# Reading an Antibody Interface on a YmaF Family Protein

The target is a YmaF family protein from Desulfosporosinus, and the sequence shown may be one domain of it.

Target sequence: MRTGLTHVHSFSFVTSVNDQHSHTIAGQTSLGAAYGVSHVHCYKGTTSWNSGHVHYYSNITGPAIYLADGSHVHCHRGTTAMENNHSHSYCGTDYPSC

The binder is an antibody Fv, a heavy chain (H:) and a light chain (L:) that together form the binding surface. Residues are numbered sequentially along each chain.

Starting binder, VH then VL: VH: EVQLLESGGGLVQPGGSLRLSCAVSGITVSDYDMNWVRQAPGKGLEWIGIIYDPGTTHYATWAKGRFTISRDNSKNTVYLQMNSLRAEDTAVYYCARNGDDLFSMHTLELWGQGTLVTVSS VL: DIQMTQSPSSVSASVGDRVTITCQSSPSIRFNLFSWYQQKPGKAPKLLIYEASTLESGVPSRFSGSGSGTDFTLTISSLQPEDFATYYCGGYDTNTYKSTFGGGTKVEIK

Computed backbone of the complex, before any changes:
């Protein structure tokens, strides 16, 4: 059994522009799991539809970044799966959770 | 309880086609990522490709174009369509399920017993 | 596709020996999405270790994994008769969504 946390983070951010378009990545993460002295979450889904297609994404966040009020966020950084001979990079922060 | 059973292997001529099946029991196949892996006689494991739970597929570079992975959720079965077969495609073909934990979800946690494909004149 | 360079290709060892197997990845493996598999003759592979160092349920504690990034090691601290098998490393690329295996290491009776 993994060390489980009871919270998730919502996220919504825009991918890089590639092939003259972009997509939105939005959803909720998994519950968290211990990673080193911090924790991480996984996230997966499909992007918004644009230019006739979507992209699959699946990744793990960076470690928790704590805010002054005691809540925290995680960085989402990676690349979508390839579709129509291209992919998109993304780099965004999810919404705070406790 | 959870079982993966490959079938459809056999003797096929070069240039021919063959469809392998991986019948899944004990789980709903569309809840998991499913892989195909092959092993030529006396050789190592070679990853062929994957079908992710939403249906998106990805392949090793050498397999793209000749091999196609698909899934029929009503039959709880994953398929490997192999076209333009060559002697070097002779191998045992395995299906394998990824784990479902955060750090095991990209490992091949459960394997079938394999089905032999022989490509020979 | 990830290049997984596994060494040695084979090792002759006696019961009780310490056996060390290495695997190098190019490019680097993120989040230790790296695993070790054991395969006995005529059988399907079996997952031993995931997350580079976490033992799968039922795997004896004489197996251990270590490493991160580009360099990973499987160690069998005291080889038992049932450990004579072929071992494979496996890795996952979060950028391309693809897996790959190392070339394998056959552990044989000396």
């Amino acid at each position: 059994m993994r060390t489980g946390l009871t919270h998730v983070h919502s996220f919504s951010f825009v991918t890089s522009v590639n092939d003259q378009h972009s997509h939105t990545i939005a959803g909720q993460t998994s519950l968290g799991a211990a990673y080193g002295v911090s924790h991480v979450h996984c996230y997966k889904g499909t992007t918004s539809w644009n230019s006739g297609h979507v992209h699959y994404y699946s990744n793990i966040t960076g470690p928790a970044i704590y805010l002054a009020d005691g809540s925290h966020v995680h960085c989402h950084r990676g690349t979508t799966a390839m579709e129509n001979n291209h992919s998109h990079s993304y780099c965004g922060t999810d919404y705070p959770s406790c | 309880e959870v079982q993966l059973l490959e079938s459809g292997g056999g003797l096929v001529q070069p240039g021919g086609s063959l469809r392998l099946s991986c019948a899944v029991s004990g789980i709903t196949v569309s809840d998991y990522d499913m892989n195909w892996v092959r092993q030529a006689p006396g050789k190592g494991l070679e990853w062929i490709g994957i079908i992710y739970d939403p249906g998106t597929t990805h392949y090793a570079t050498w397999a793209k174009g000749r091999f196609t992975i698909s899934r029929d959720n009503s039959k709880n079965t994953v398929y490997l369509q192999m076209n333009s077969l060559r002697a070097e495609d002779t191998a045992v073909y395995y299906c394998a399920r990824n784990g479902d934990d955060l750090f095991s979800m990209h490992t091949l946690e459960l394997w079938g017993q394999g089905t032999l494909v022989t490509v020979s004149s | 596709d990830i290049q997984m360079t596994q060494s040695p290709s084979s090792v002759s060892a006696s019961v009780g020996d310490r056996v060390t197997i290495t695997c190098q990845s190019s490019p680097s493996i993120r989040f230790n999405l790296f695993s070790w598999y054991q395969q006995k003759p005529g059988k399907a592979p079996k997952l031993l270790i995931y997350e580079a160092s976490t033992l799968e349920s039922g795997v004896p504690s004489r197996f251990s994994g270590s490493g991160s990034g580009t360099d990973f090691t499987l160690t069998i601290s005291s080889l038992q008769p049932e450990d004579f098998a072929t071992y494979y490393c496996g890795g996952y690329d979060t950028n391309t969504y693809k897996s790959t295996f190392g070339g394998g290491t056959k552990v044989e009776i000396k």

All structures and outcomes here are computed; none has been measured.

The site lies mostly on the target's strands. A33, V40, C42 and I60 offer a greasy surface, Y35, Y56 and Y57 add aromatic rings, and K44 and R2 bring positive charge. In the starting model, H:L102 and H:F103 cover much of the greasy part, joined by L:F31 and L:L33 at I60. H:Y52, H:P54 and H:T56 lie against Y56, while H:D53 pairs with K44. L:Y97 spans Y56 to A81. Each mutant below is compared with the incumbent, the best design so far.

## H:D33E + H:Y52F + H:H106F

Problem: The first mutant changes three heavy-chain loops at once: D33E in CDR-H1, Y52F in CDR-H2 and H106F in CDR-H3. Does the set help?

Solution: This mutant is a better predicted binder than the start, and becomes the incumbent. H:D33 has no steady target contact, whereas H:E33 forms a salt bridge with K44 and a hydrogen bond to Y56. H:F52 stays against Y56, as the tyrosine did. H:H106 only grazes S58, but H:F106 rests on N59 and I60. Glutamate's longer acidic side chain probably helps it reach the lysine, though the three mutations cannot be credited separately.

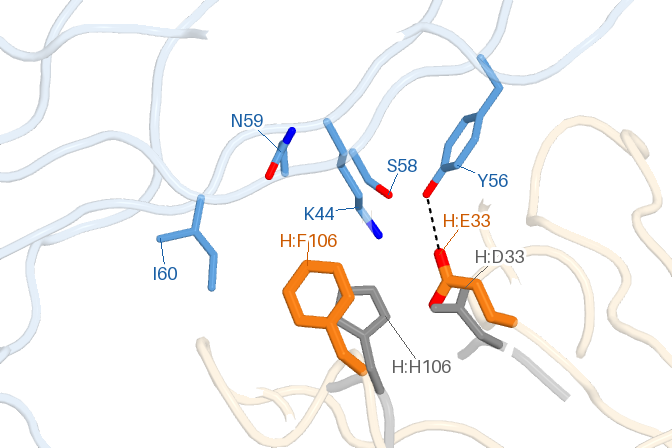
Close-up of H:D33E and H:H106F near target residues K44, Y56, S58, N59 and I60, with old side chains gray, new ones orange and target residues blue. Here and below, any dashes link polar atoms that lie close in one sampled model; some don't hold up in repeat predictions, and the text doesn't count them.

## H:P54E

Problem: In CDR-H2, a compact, uncharged proline gives way to an acidic glutamate. Can this position use a charge?

Solution: Predicted binding is far weaker, and the incumbent stays. The glutamate still touches T46 and Y56, just as the proline does. The losses are elsewhere: H:E33 gives up its hydrogen bond to Y56, and H:F106 leaves N59. A plausible reason is that another negative charge is unwelcome in a region that already holds H:D53 and H:E33.

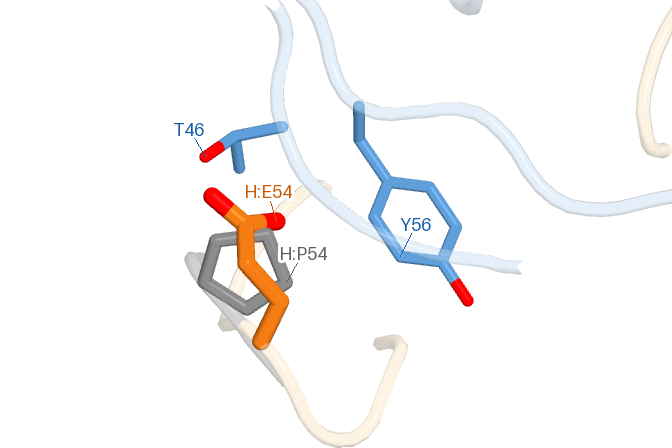
Close-up of H:P54E beside target residues T46 and Y56.

## H:H58Y

Problem: Also in CDR-H2, tyrosine replaces histidine at position 58. Is a larger aromatic side chain useful here?

Solution: The mutant is far inferior by the score, so H:H58 remains. The histidine touches A81 and M82 and hydrogen-bonds to the backbone of M82. The tyrosine keeps that bond and A81 but loses the packing against M82. Meanwhile H:L102 loses I60 and H:F103 loses Y35, while H:M105 gains K44. The tyrosine's extra bulk may disturb the neighboring fit.

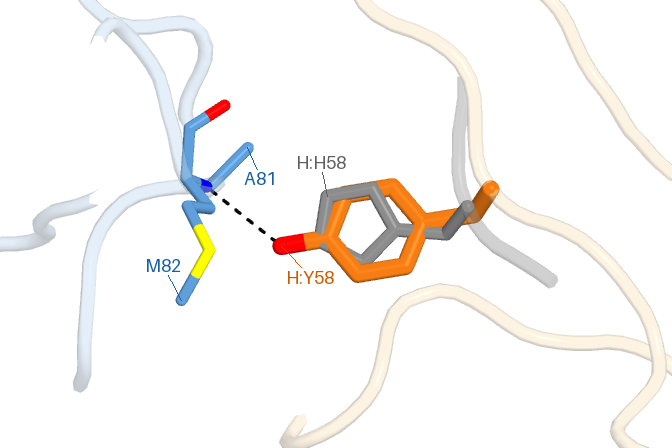
Close-up of H:H58Y beside target residues A81 and M82.

## L:T54Q + L:N95E

Problem: Two light-chain mutations come together: T54Q in CDR-L2 and N95E in CDR-L3. What do a longer polar side chain and a new negative charge bring?

Solution: Predicted affinity is higher, and both mutations are carried forward. L:T54 makes only a marginal contact with R2, and L:Q54 has no steady contact. L:N95 lightly meets G78 and T79, while L:E95 hydrogen-bonds to T79. The salt bridge from H:D53 to K44 disappears, yet the mutant still comes out ahead. The new polar contact at T79 may contribute, but the pair was not separated.

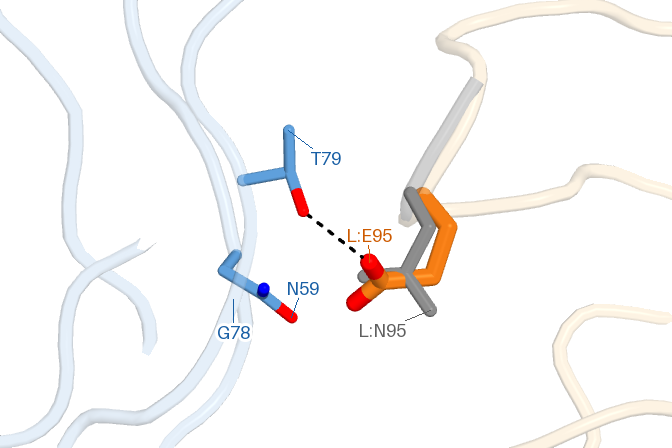
Close-up of L:N95E near target residues N59, G78 and T79.

## L:F31L

Problem: In CDR-L1, phenylalanine becomes leucine. Both are hydrophobic, so does the aromatic ring matter?

Solution: The mutant is a far poorer predicted binder, and L:F31 stays. The phenylalanine lies against I60; the leucine touches Y35 instead. The change spreads: H:L102 loses H41 and C42, and H:F103 loses I60. New contacts, including H:E33 with Y56 and H:F106 with S58, do not make up for this. Leucine's smaller, non-aromatic side chain probably fills the space less well.

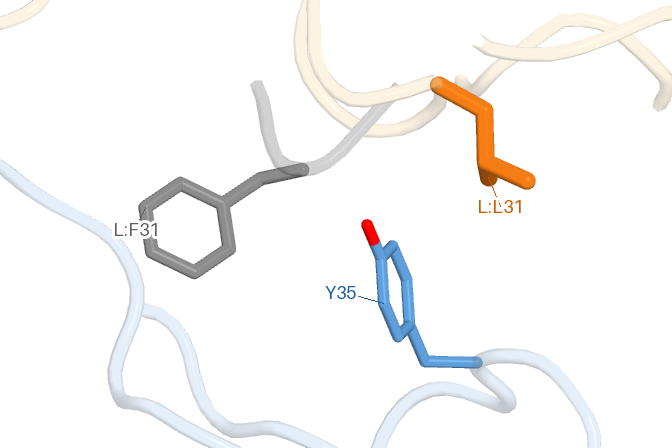
Close-up of L:F31L near target residue Y35, with the old binder laid onto the new pose.

## H:E33L + H:P54M

Problem: This mutant puts leucine at position 33 in CDR-H1 and methionine at position 54 in CDR-H2. Can greasy side chains serve at both places?

Solution: Predicted binding is much weaker, and neither mutation is kept. H:E33 pairs with K44 and hydrogen-bonds to Y56; H:L33 has no steady contact. H:M54 keeps Y56 but exchanges T46 for G45. H:D53 recovers a salt bridge with K44, which does not rescue the result. Leucine cannot offer the lysine a charge partner, a likely part of the cost, but the two mutations are not isolated.

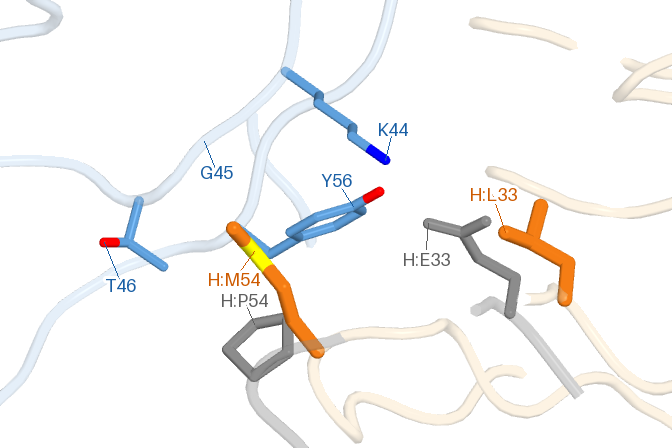
Close-up of H:E33L and H:P54M near target residues K44, G45, T46 and Y56.

## H:H58S

Problem: Position 58 of CDR-H2 changes again, now from histidine to the much smaller serine. Is it better to fill this spot or to empty it?

Solution: This mutant is superior by the score and becomes the incumbent. The histidine's contacts with A81 and M82, including its hydrogen bond to the backbone of M82, all vanish, and the serine has no steady contact. In exchange, H:F103 reaches R2, L:E51 forms a salt bridge with R2, and L:Y97 touches S58. The smaller side chain may let the rest of the interface settle more favorably.

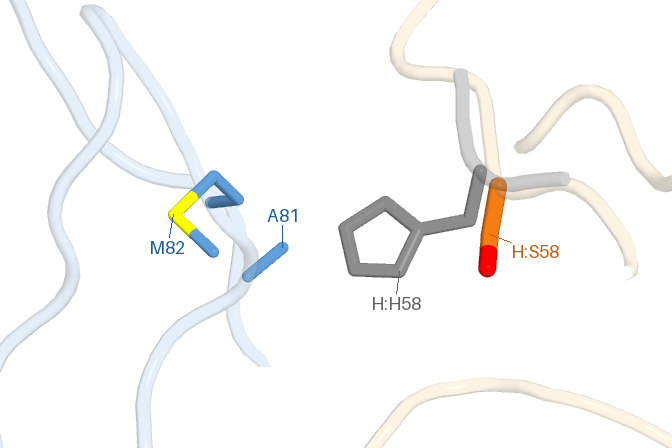
Close-up of H:H58S near target residues A81 and M82.

## H:F52Y + H:F103L + L:F31Y

Problem: Tyrosine returns at position 52 in CDR-H2, leucine enters at 103 in CDR-H3, and tyrosine enters at 31 in CDR-L1. How does the mixture fare?

Solution: The mutant is far inferior by the score, and the incumbent holds. H:Y52 keeps Y56 and adds A81, and L:Y31 keeps I60. H:F103, however, spans R2, Y35, V40 and I60, while H:L103 meets only C42 and I60. H:P54 and H:T56 also lose Y56. The smaller leucine may cover less of the greasy surface, though the blame cannot be assigned to one mutation.

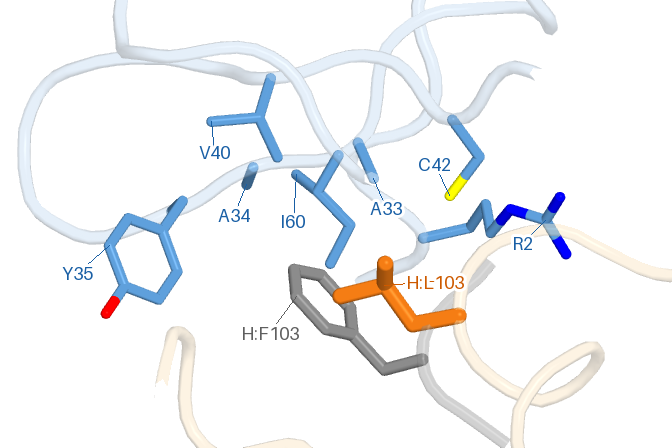
Close-up of H:F103L near target residues R2, A33, A34, Y35, V40, C42 and I60.

## H:F103L + L:L33F + L:T94I

Problem: Leucine at H:103 appears in new company: phenylalanine at L:33 in CDR-L1 and isoleucine at L:94 in CDR-L3. Does this setting suit it?

Solution: Predicted affinity is far lower, and nothing is carried forward. H:L103 now touches only A33, in place of the four residues phenylalanine meets. L:F33 still lies on I60 and L:I94 still touches N59. The visible loss is therefore at H:103, consistent with leucine's smaller size, but the light-chain mutations may also contribute.

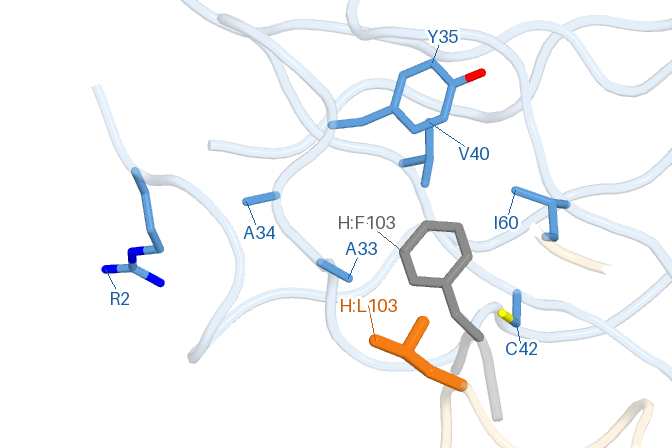
Close-up of H:F103L near target residues R2, A33, A34, Y35, V40, C42 and I60.

## H:F103N + L:T94D

Problem: Two polar choices are paired: asparagine at H:103 and aspartate at L:94. Can hydrogen bonds stand in for greasy contact?

Solution: The mutant is a far poorer predicted binder, and the incumbent stays. H:N103 hydrogen-bonds to the backbone of L31 but gives up R2, Y35, V40 and I60. L:D94 keeps N59 and adds a hydrogen bond to it. Elsewhere, L:E51 loses R2 and L:Y97 loses S58. A polar asparagine is probably a poor match for greasy V40 and I60, though the pair is untested separately.

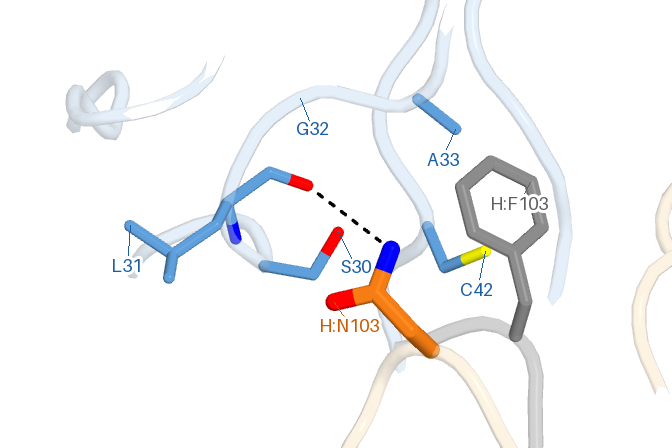
Close-up of H:F103N near target residues S30, L31, G32, A33 and C42, with the old binder laid onto the new pose.

## H:F103Y + L:F31D + L:Y97L

Problem: Three contact positions change: tyrosine at H:103, aspartate at L:31 and leucine at L:97. Does the interface tolerate all three?

Solution: Predicted binding is far weaker, and all three mutations are dropped. The model cannot place this complex reliably, so its new contacts cannot be read. At stake are the four-residue contact of H:F103, the hold of L:F31 on I60, and the broad reach of L:Y97, which includes hydrogen bonds to the backbone of S58 and T79. Charged aspartate is a doubtful partner for I60, but no single culprit is identified.

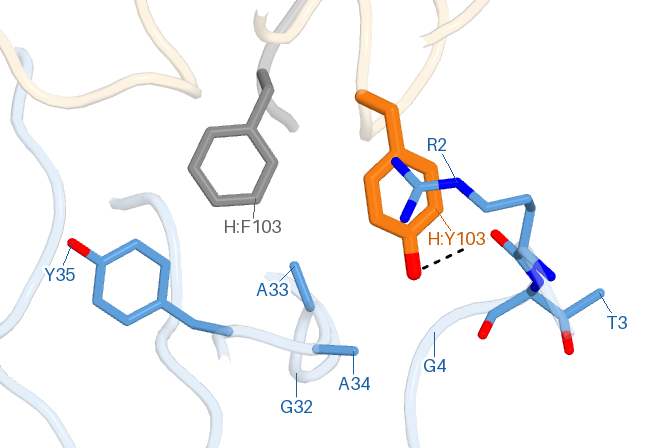
Close-up of H:F103Y near target residues R2, T3, G4, G32, A33, A34 and Y35.

## H:L102I

Problem: In CDR-H3, leucine becomes isoleucine, a side chain of the same size but different branching. Does the interface notice?

Solution: Predicted affinity is about the same, so the incumbent is retained. Isoleucine keeps A33, V40, H41 and C42 but loses I60. H:F103 and L:E51 both lose R2. The similar size and greasiness of the two side chains may explain the near tie; the lost contacts alone would suggest something worse.

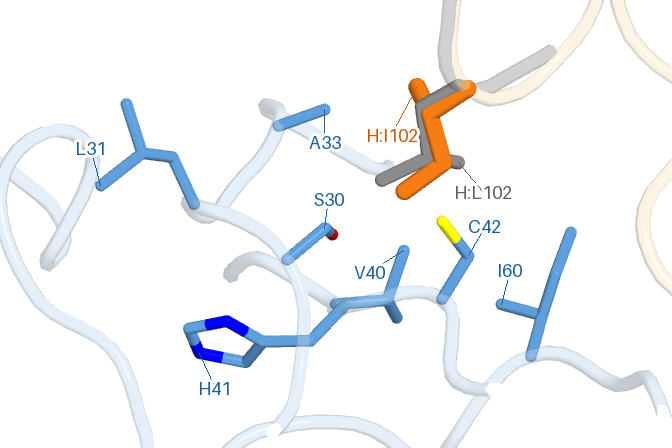
Close-up of H:L102I near target residues S30, L31, A33, V40, H41, C42 and I60.

## H:E33L + L:Y97W

Problem: Leucine returns at H:33, this time with tryptophan at L:97 in CDR-L3. Could a larger aromatic ring offset a lost charge?

Solution: The mutant is far inferior by the score, and the incumbent remains. No dependable pose emerges, so the fate of the contacts is unknown. The incumbent has a salt bridge from H:E33 to K44 and L:Y97's wide contact from Y56 to A81. Losing the acidic partner of K44 is a likely handicap, but the effect of tryptophan cannot be separated from it.

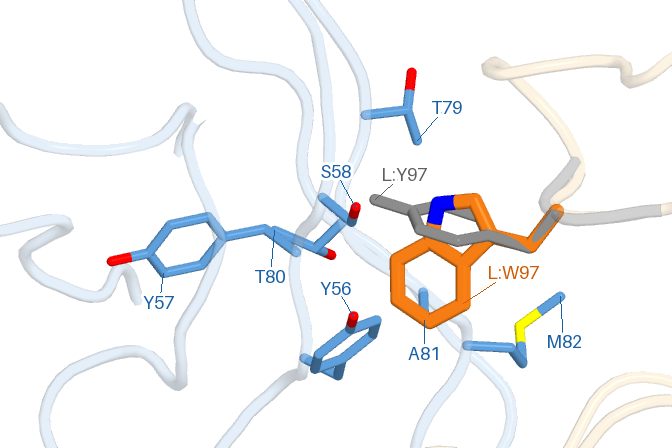
Close-up of L:Y97W near target residues Y56, Y57, S58, T79, T80, A81 and M82, with the variant laid onto the earlier design's pose.

## H:L108M + L:L33F + L:E95N

Problem: This mutant combines methionine at H:108 in CDR-H3, phenylalanine at L:33 and asparagine at L:95. What happens across the three loops?

Solution: It is a far poorer predicted binder, and none of the mutations survives. Position H:108 has no steady contact before or after, and L:F33 keeps I60. L:E95's hydrogen bond to T79 becomes a faint contact with T79 and T80. H:L102 loses H41, H:F103 trades Y35 for A33, and L:F31 loses I60. The contacts do not reveal which mutation drives the drop.

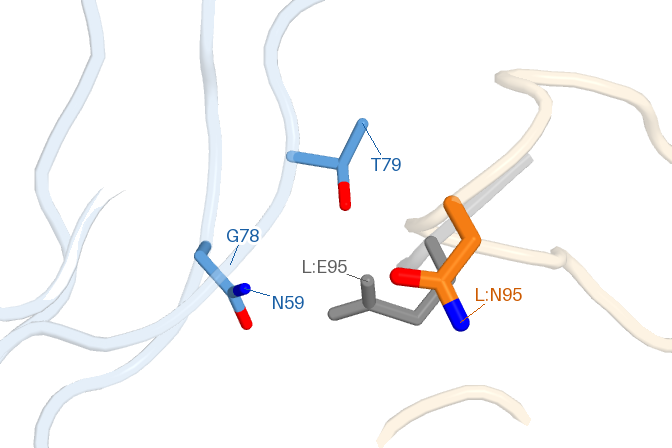
Close-up of L:E95N near target residues N59, G78 and T79.

## L:T94Y

Problem: A single CDR-L3 mutation replaces small threonine with bulky tyrosine. Is there room for more contact?

Solution: Predicted binding is far weaker, and L:T94 stays. The threonine sits against N59; the tyrosine mutant has no reliable pose, so its contacts cannot be described. The much larger side chain may simply not fit.

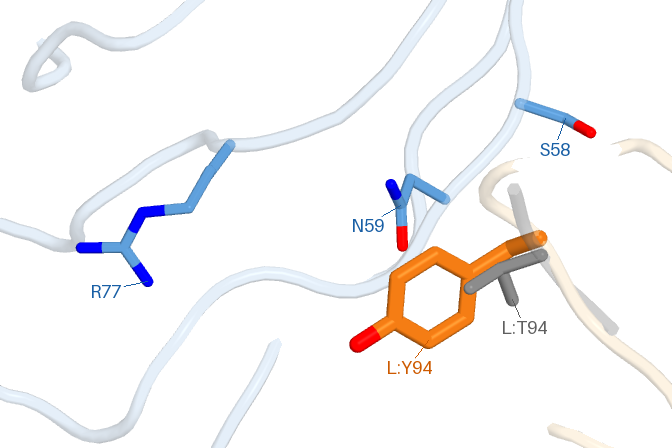
Close-up of L:T94Y near target residues S58, N59 and R77.

## H:D53R + L:F31L

Problem: Arginine replaces aspartate at H:53 in CDR-H2, and leucine again replaces phenylalanine at L:31. Does the reversed charge find a use?

Solution: Predicted affinity is far lower, and the incumbent holds. H:D53 has no steady contact, but H:R53 lies against K44, placing two positive charges close together. L:L31 loses I60 and finds no steady replacement. H:L102 drops H41 and C42 for L31, and H:T56 trades Y56 for a hydrogen bond to E83. Charge repulsion may add to the harm, yet L:F31L is also costly alone.

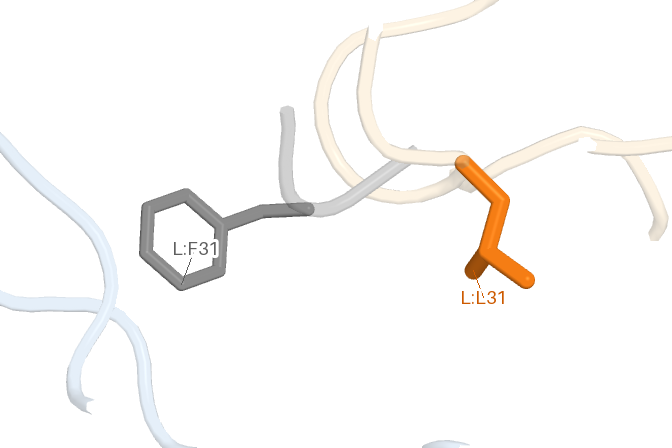
Close-up of L:F31L with the old binder laid onto the new pose; no target residue is close enough to be drawn.

## L:F31I + L:Y97L

Problem: Two light-chain aromatics become aliphatic: isoleucine at L:31 and leucine at L:97. Is greasiness enough without the rings?

Solution: The mutant is far inferior by the score, and the incumbent is unchanged. The complex again lacks a trustworthy pose. L:F31 normally covers I60, and L:Y97 combines broad packing with hydrogen bonds to the backbone of S58 and T79. Leucine has no polar group to make such bonds, a probable cost, though the two mutations remain entangled.

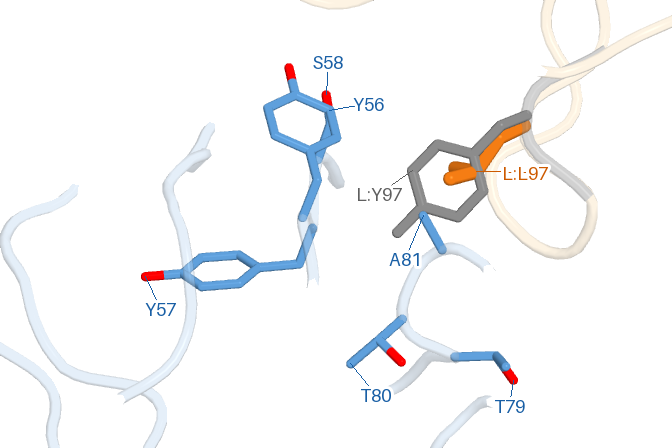
Close-up of L:Y97L near target residues Y56, Y57, S58, T79, T80 and A81.

## The final design

The best design overall is the H:H58S mutant, which also carries H:D33E, H:Y52F, H:H106F, L:T54Q and L:N95E. It is a far better predicted binder than the start, and its modelled interface is confident.

Final binder, VH then VL: VH: EVQLLESGGGLVQPGGSLRLSCAVSGITVSDYEMNWVRQAPGKGLEWIGIIFDPGTTSYATWAKGRFTISRDNSKNTVYLQMNSLRAEDTAVYYCARNGDDLFSMFTLELWGQGTLVTVSS VL: DIQMTQSPSSVSASVGDRVTITCQSSPSIRFNLFSWYQQKPGKAPKLLIYEASQLESGVPSRFSGSGSGTDFTLTISSLQPEDFATYYCGGYDTETYKSTFGGGTKVEIK

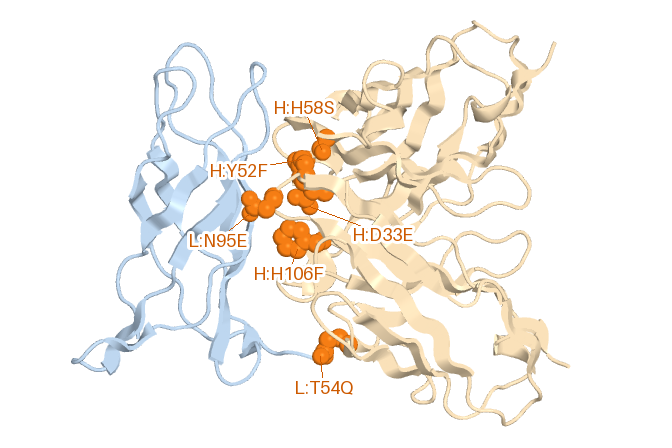
The whole final complex, with the target pale blue, the binder pale orange and the side chains that differ from the start shown as orange spheres.

## What this target wants from a binder

The predictions favor a greasy center. H:102 wants a medium aliphatic side chain, with leucine and isoleucine nearly equal. H:103 appears to want phenylalanine: leucine, asparagine and tyrosine all appear in far weaker mutants, though always with other mutations. L:31 favors phenylalanine more firmly, since leucine alone is far worse.

Around that center, the predictions favor an acidic residue at H:33 facing K44, and they give no support to leucine there. Tyrosine at L:97 looks valuable for its ring and its polar reach, although its replacements were never tested alone. Glutamate at L:95 is a reasonable choice near T79, with the same doubt.

Size and charge need restraint at the edges. Serine at H:58 is favored over histidine, and tyrosine there is far worse, even though serine touches nothing steadily. Threonine at L:94 is favored over bulky tyrosine. Proline at H:54 is favored over glutamate, and arginine at H:53, near K44, is best avoided, though it was tried only alongside a harmful partner. The broader lesson is that a new contact is no guarantee of stronger predicted binding: what matters is how the whole interface settles around it.